# Fitting a minibinder to the acidic helix of a putative transcription termination protein

The surface this binder covers is mostly one helix of the target, where glutamates and arginines surround an exposed isoleucine, along with a neighbouring loop and strand. The target is a predicted nucleic-acid-binding protein implicated in transcription termination, from the Terrabacteria group.

Target sequence: MKQTKPHLRTCLGCGLETEKRELVRIVRDPDGHVSVDPSGKRSGRGAYVCPKEACFESAIRKSRLGHALRAAVKEEDIERLRIEFEQVAGSDARFGSER

Starting minibinder, 94 residues: NQNIEGLSPRDQRETRRENAILRPFFRMLATIHRQIERLNRMLDRAEAMGAAAARLIRMLEMMIRRLRMTRNMIRMLAIPIMQRQQEYAARAQQ

Predicted starting complex, target first:
Amino acid sequence: MKQTKPHLRTCLGCGLETEKRELVRIVRDPDGHVSVDPSGKRSGRGAYVCPKEACFESAIRKSRLGHALRAAVKEEDIERLRIEFEQVAGSDARFGSER
Amino acid sequence: NQNIEGLSPRDQRETRRENAILRPFFRMLATIHRQIERLNRMLDRAEAMGAAAARLIRMLEMMIRRLRMTRNMIRMLAIPIMQRQQEYAARAQQ
């Protein structure tokens, strides 16, 4: 059986390269708003992060997330994103048993 | 701040009102996060000092615990509002 090529993405927090379905997508939509994208299907520029707190916290340091999304991400937006990220990482069936 | 473009006029008004409520909550959470990070750095330094810093370690751990309780209370107020906004967004995408 012919092996298909995986859809690899790199975690912005730790640099792990893995299947994008193993990662949480954070997206900047065309209107400039930044949010966690649980479906992975929202329009816009995306960044990918392992579903664990340490990777999220590393991704927001040193403007890494802002550079990846080509947008300034304010502290208020970071706190909203932290809540959204925890909700997806903690309740999504893809991630809940290991993290 | 939830994106309001594409929402019905009623949902846009609700989102604006709710964003005004959420903004101070997110500001308080940002302040608490900075304080917890500062205290964790102090705790790391105190732990490196060993037994001589035992009382300081206990005090720092207590202060961090109290800040986490406050953070959790604010999150509990914010989350239902955020969930309503997520419902508005889901309606707009249908």

All structures and binding changes described here are computed predictions, not experimental observations.

In the starting design, the binder's first helix lays Phe26, Arg27 and Leu29 against a patch formed by target Glu76, Glu79 and Arg80, while binder Arg34 pairs with target Glu75. The second helix brings Arg75, Ile79 and Met82 around target Ile83. The binder's N-terminal loop lies beside target Asp29, Asp31 and His33. Each variant makes one replacement in the working design, meaning the best binder so far, and is compared with it.

## The rim of the interface and the N-terminal loop

Arg23His, in the first helix, ranks about the same as the starting design. The arginine only grazes target Glu76, whereas the histidine rests against it. That closer fit brings no net gain, perhaps because histidine is mostly neutral and gives up a positive charge near an acidic surface. Arg23 stays.

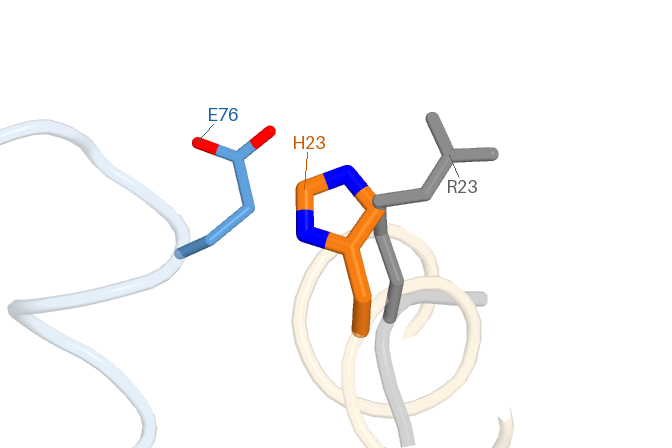
Arg23His beside target Glu76, with the old side chain in gray, the new one in orange and target residues in blue. Each close-up shows one of several predicted models, with close polar atoms joined by dashes; the text counts only contacts that most of the models share.

Asn3Phe, in the N-terminal loop, leaves the ranking essentially unchanged. Asparagine donates a hydrogen bond to target Asp29 and sits against target His33. Phenylalanine keeps neither interaction and merely brushes Asp29, which suggests that the original contacts are worth little. The replacement is not kept.

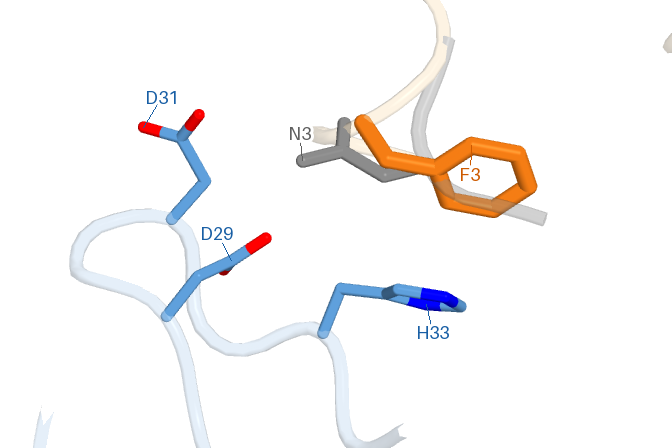
Asn3Phe with target Asp29, Asp31 and His33.

With Gln2His, next door, the design is neither a better nor a poorer predicted binder. Neither side chain holds a lasting contact with the target. Elsewhere, binder Met82 loses touch with target Arg80, at no evident cost. The working design retains Gln2.

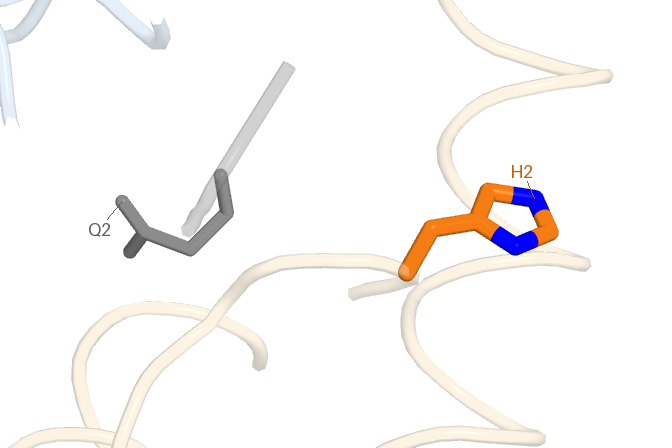
Gln2His, with the old binder overlaid on the new pose and no target residue near enough to draw.

Arg75Lys, in the second helix, ranks level with the working design. Lysine does both of the arginine's jobs, lying against target Ile83 and forming a salt bridge with target Glu86. A long hydrocarbon stem with a positive tip seems to suit this spot, and either residue supplies one. Arg75 remains.

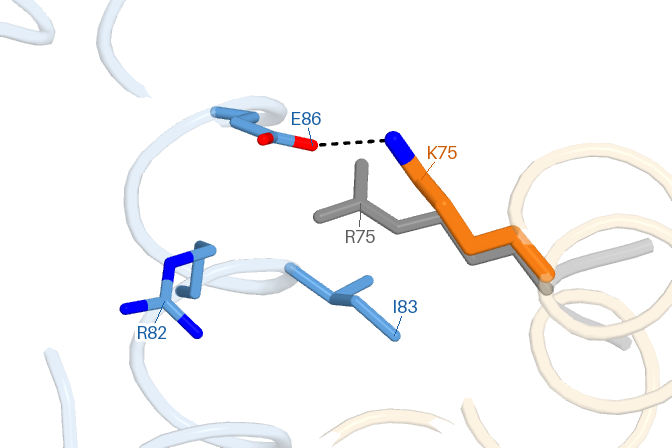
Arg75Lys with target Arg82, Ile83 and Glu86.

Arg23Lys makes no appreciable difference to predicted binding. Like the arginine, the lysine only skims target Glu76. Since arginine, histidine and lysine all fare alike, binder position 23 looks peripheral, and it is left as it was.

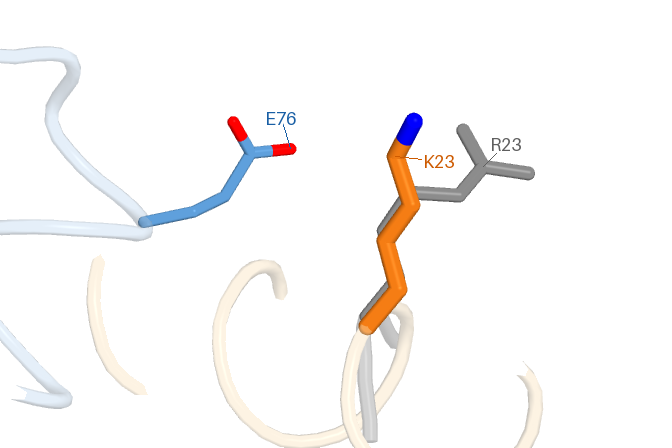
Arg23Lys next to target Glu76.

## Along the target helix and its neighbouring loop

Leu29Val, in the first helix, ranks far worse. Both side chains lie against target Glu79, and the variant even picks up a hydrogen bond from binder Gln85 to target Arg80, so the contacts do not explain the drop. Valine is shorter, branches close to the backbone and favors helices less, so it may fill this space or support this turn less well. Leu29 stays.

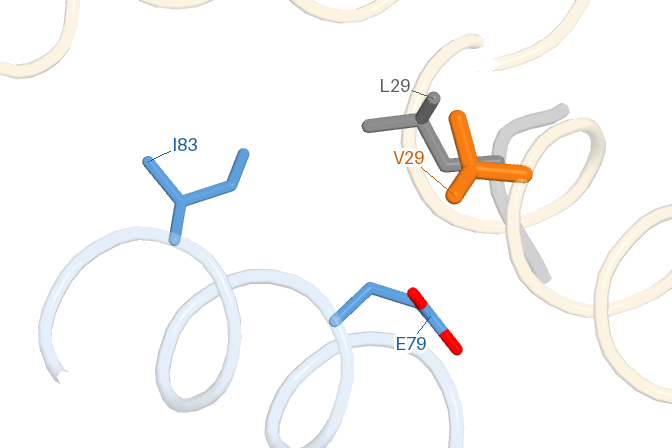
Leu29Val with target Glu79 and Ile83.

Phe26Asn is a much poorer predicted binder. The phenylalanine ring spans target Glu76, Glu79 and Arg80, whose charged tips sit on carbon stems that can make a nonpolar bed for a ring. With asparagine, the binder cannot be placed reliably, so no new contacts can be described. The likely reading is that a small polar amide cannot stand in for a broad hydrophobic anchor, and Phe26 is retained.

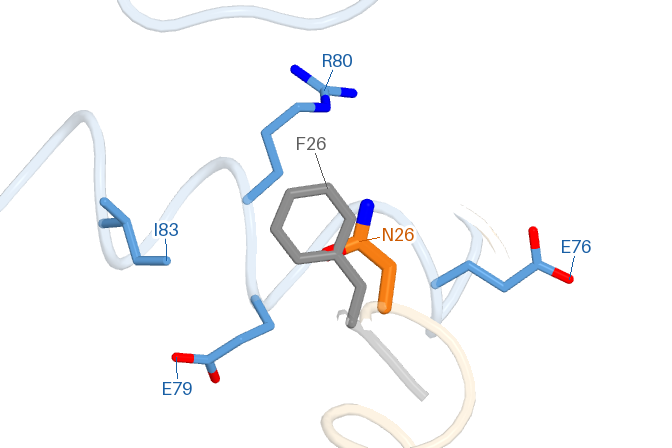
Phe26Asn with target Glu76, Glu79, Arg80 and Ile83.

Back in the binder's loop, Asn3Tyr ranks about even with the working design. The hydrogen bond to target Asp29 and the contact with target His33 give way to glancing encounters with target Asp29 and Arg42. Binder Gln85 again gains a hydrogen bond to target Arg80, with no net benefit. Tyrosine is not carried forward.

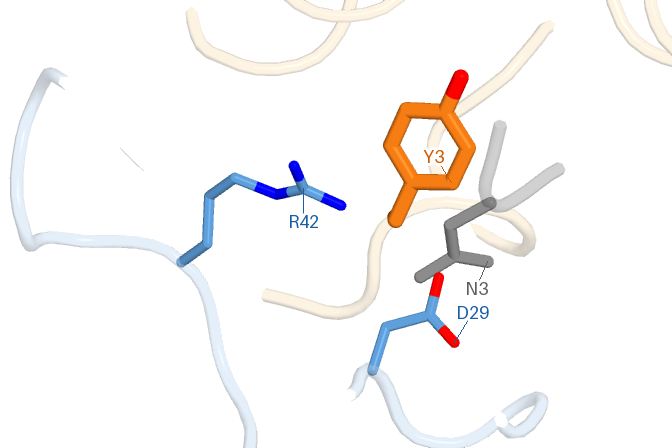
Asn3Tyr near target Asp29 and Arg42, with the old binder overlaid on the new pose.

Ile79Trp, in the second helix, gives a poorer predicted binder. Isoleucine sits against target Ile83; tryptophan keeps that contact and extends to target Gln87, while binder Gln2 gains a hydrogen bond to target Arg80. Touching more of the target does not help here. One possibility is that the bulky indole disturbs the close fit around Ile83. The binder keeps Ile79.

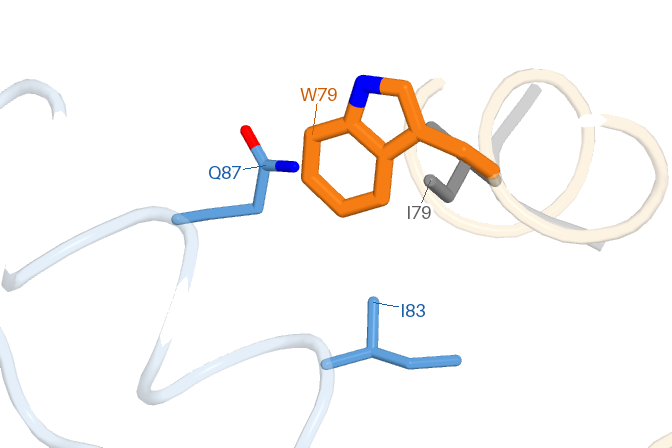
Ile79Trp with target Ile83 and Gln87.

Asn3Lys does not shift the ranking appreciably. Lysine preserves the contact with target His33 and trades the hydrogen bond for salt bridges to target Asp29 and Asp31. This looks attractive, but exposed ion pairs compete with water, and tying down a mobile loop costs entropy. That may be why lysine, like the aromatics, only matches Asn3, which stays.

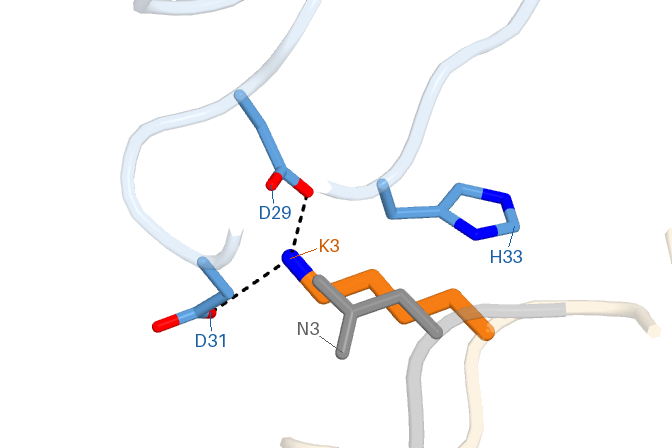
Asn3Lys with target Asp29, Asp31 and His33.

Arg27Tyr, in the first helix, ranks worse. Arginine both lies along target Glu76 and pairs with its charge, while tyrosine keeps only the packing. Binder His33 also stops resting on target Arg82, and binder Glu37 is no longer close to the like-charged target Glu57. Losing a positive charge over an acidic patch is a plausible cause, though the other shifts may contribute. Arg27 remains.

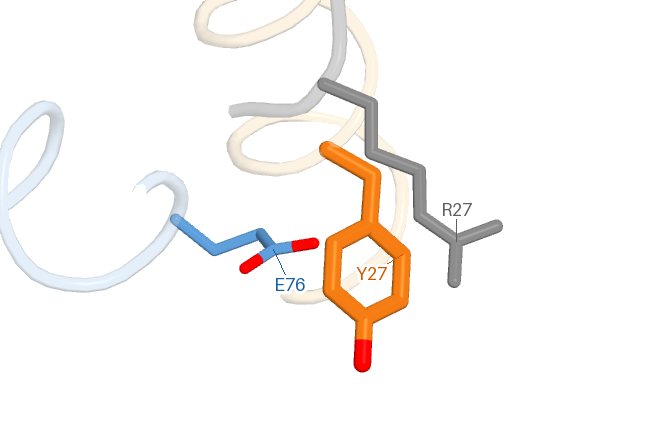
Arg27Tyr against target Glu76.

Ala30Val, a turn further along, is a better predicted binder. Alanine hardly reaches target Glu75 and Glu79, whereas valine settles against target Glu75 and Glu76. Its extra methyl groups appear to fill a gap over the glutamate stems. Meanwhile binder Phe26 gives up its contact with target Glu79, and binder Glu37 is no longer near target Glu57, which may ease some repulsion. This variant becomes the working design.

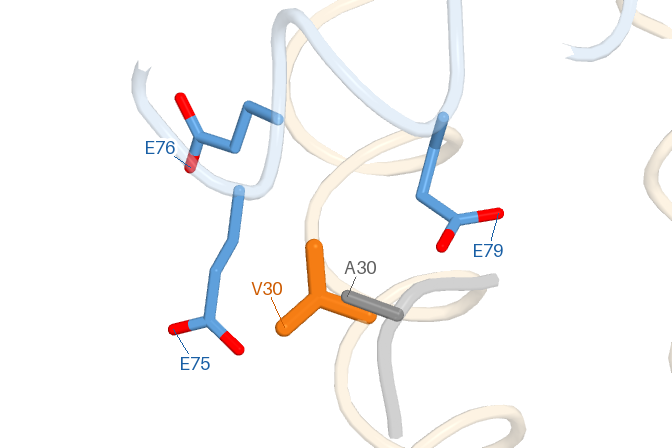
Ala30Val with target Glu75, Glu76 and Glu79.

## The binder's outlying positions and its first helix

Leu77Arg, in the second helix, ranks about the same as the working design that now carries Val30. Neither leucine nor arginine engages the target in any sustained way, which probably explains why such a large change in chemistry is tolerated. Leu77 is left in place.

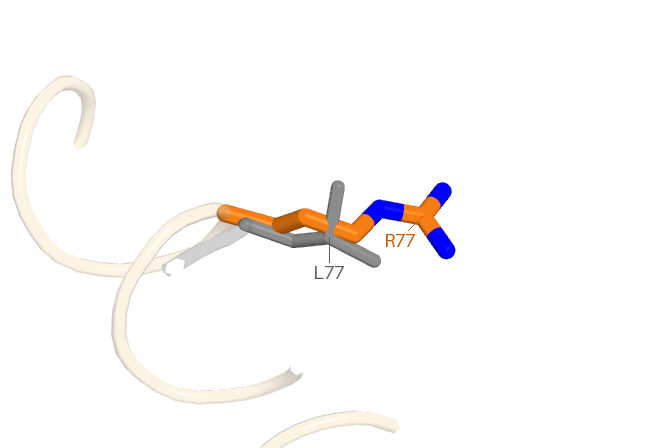
Leu77Arg, with no target residue close enough to show.

Gly6His, in the N-terminal loop, ranks better. Neither residue has a stable contact with the target, so the effect seems indirect. The loop does sit differently: binder Gln2 now rests on target His33, and binder Asn3 leaves target Asp29 and His33 to lie against target Asp31. Binder Glu5 also ceases to crowd that same negatively charged Asp31. Glycine allows unusual backbone freedom, so replacing it may steer the loop toward a more favorable arrangement, though nothing shows that histidine in particular is needed. His6 joins Val30 in the working design.

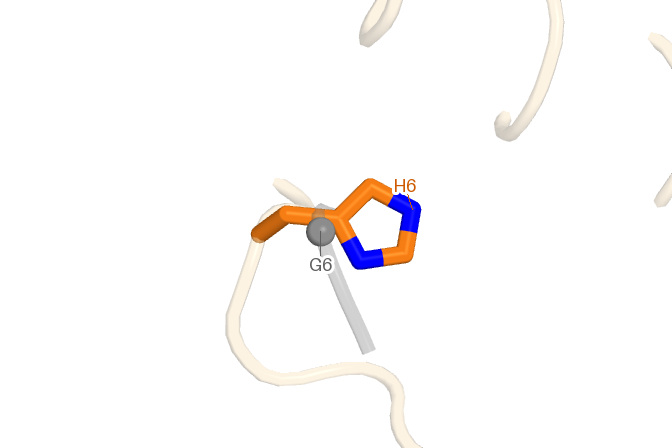
Gly6His, with no target residue within drawing range.

Ala89Glu, near the end of the second helix, is an equivalent predicted binder. The position has no persistent target contact with either residue, so the added negative charge is presumably too remote to matter. Ala89 stays.

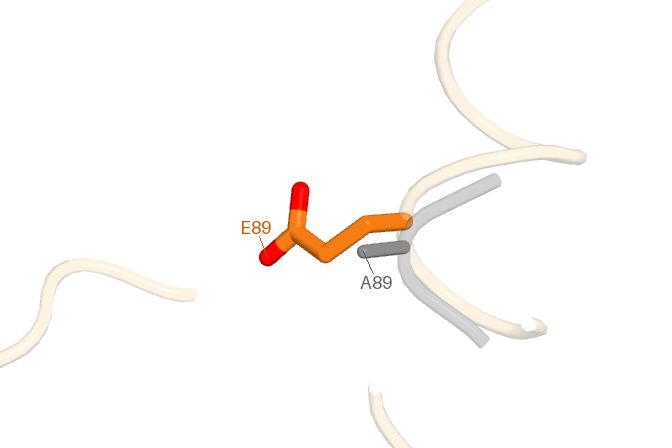
Ala89Glu, with no target residue near enough to appear.

Glu37Leu, in the first helix, ranks on a par with the working design. At this stage the glutamate forms a salt bridge with target Arg61. Leucine loses it and finds no regular partner, and binder Arg75 comes near the like-charged target Arg82. Since the ranking holds anyway, this salt bridge appears dispensable. The replacement is not adopted.

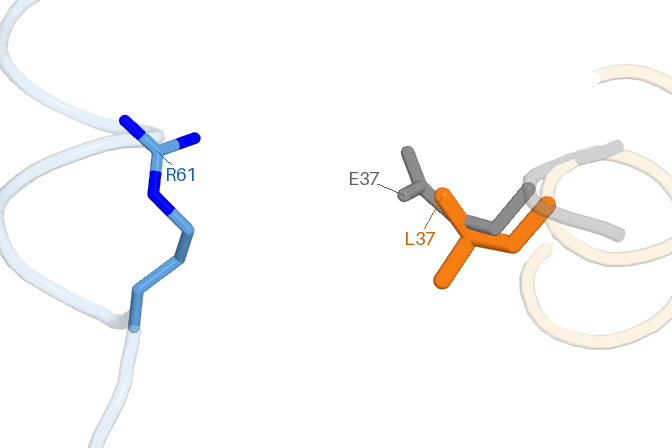
Glu37Leu near target Arg61.

Val30Ala, which restores the original residue while keeping His6, ranks far worse. Alanine still meets target Glu75 but loses the valine's contact with target Glu76. Binder Phe26 regains target Glu79, while binder Gln2 and Asn3 stop resting on target His33 and Asp31, respectively. Valine thus beats alanine with either glycine or histidine at position 6, supporting the idea that this space needs filling. Val30 is retained.

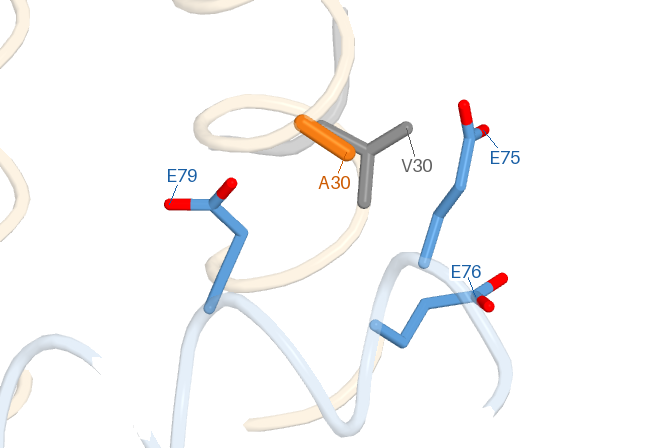
Val30Ala with target Glu75, Glu76 and Glu79.

Thr31Val leaves predicted binding much as it was. It exchanges a hydroxyl for a methyl on a side chain of similar shape, and neither version maintains contact with the target. Consecutive helical residues point about 100 degrees apart, so sitting next to binder Val30 need not put a residue in the interface. Thr31 stays.

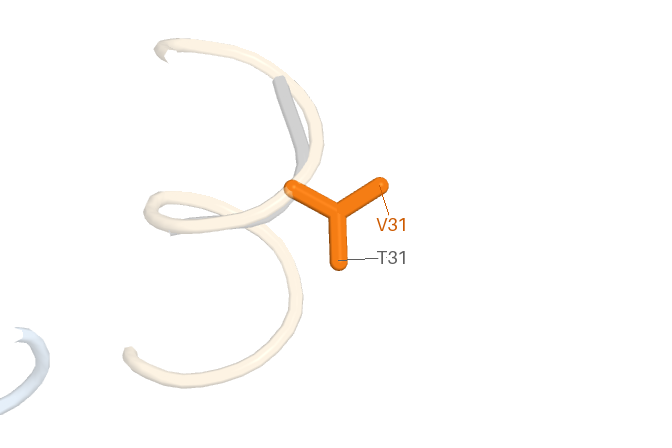
Thr31Val, with no target residue close enough to draw.

## The interface as a whole

The best design overall carries Gly6His and Ala30Val. It ranks better than the starting design, and its interface is predicted with confidence.

Final sequence: NQNIEHLSPRDQRETRRENAILRPFFRMLVTIHRQIERLNRMLDRAEAMGAAAARLIRMLEMMIRRLRMTRNMIRMLAIPIMQRQQEYAARAQQ

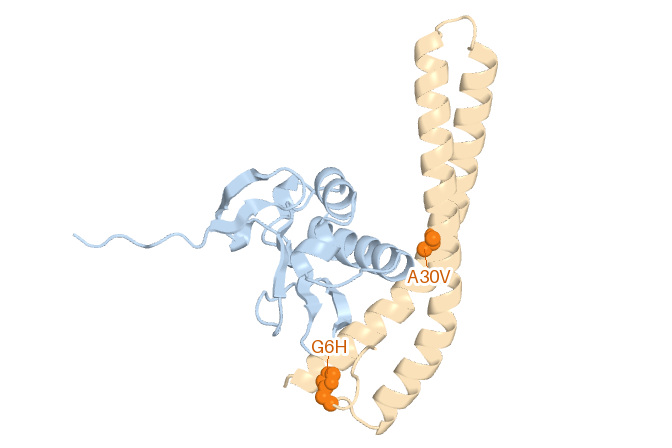
The whole final complex, with the target in pale blue, the binder in pale orange and the side chains from Gly6His and Ala30Val as orange spheres.

The predictions favor a binder that covers the carbon stems of the target's charged helix with well-sized hydrophobic groups. On the binder's first helix, that means a broad ring at Phe26 over target Glu76 and Arg80, leucine at position 29 against target Glu79, and valine at position 30 over target Glu75 and Glu76. On the second helix, binder Ile79 and Met82 cover target Ile83, although Met82 is untested.

Positive side chains flank this core. Arginine is preferred to tyrosine at binder position 27, even though the final model shows it packing against target Glu76 without the original salt bridge. Binder Arg34, also untested, pairs with target Glu75, and either arginine or lysine at binder position 75 serves target Glu86. In the binder's loop, histidine is favored over glycine at position 6, apparently for the shape the loop adopts. The replacements tried at binder positions 2, 3, 23, 31, 37, 77 and 89 make little difference.

The changes the predictions disfavor all lie where the binder meets the target helix: a small polar residue in place of Phe26, tyrosine in place of Arg27, shortening Leu29 to valine or Val30 to alanine, and enlarging Ile79 to tryptophan. Valine helps at position 30 and hurts at position 29, so predicted binding appears to depend on matching each side chain's size and shape to its own site.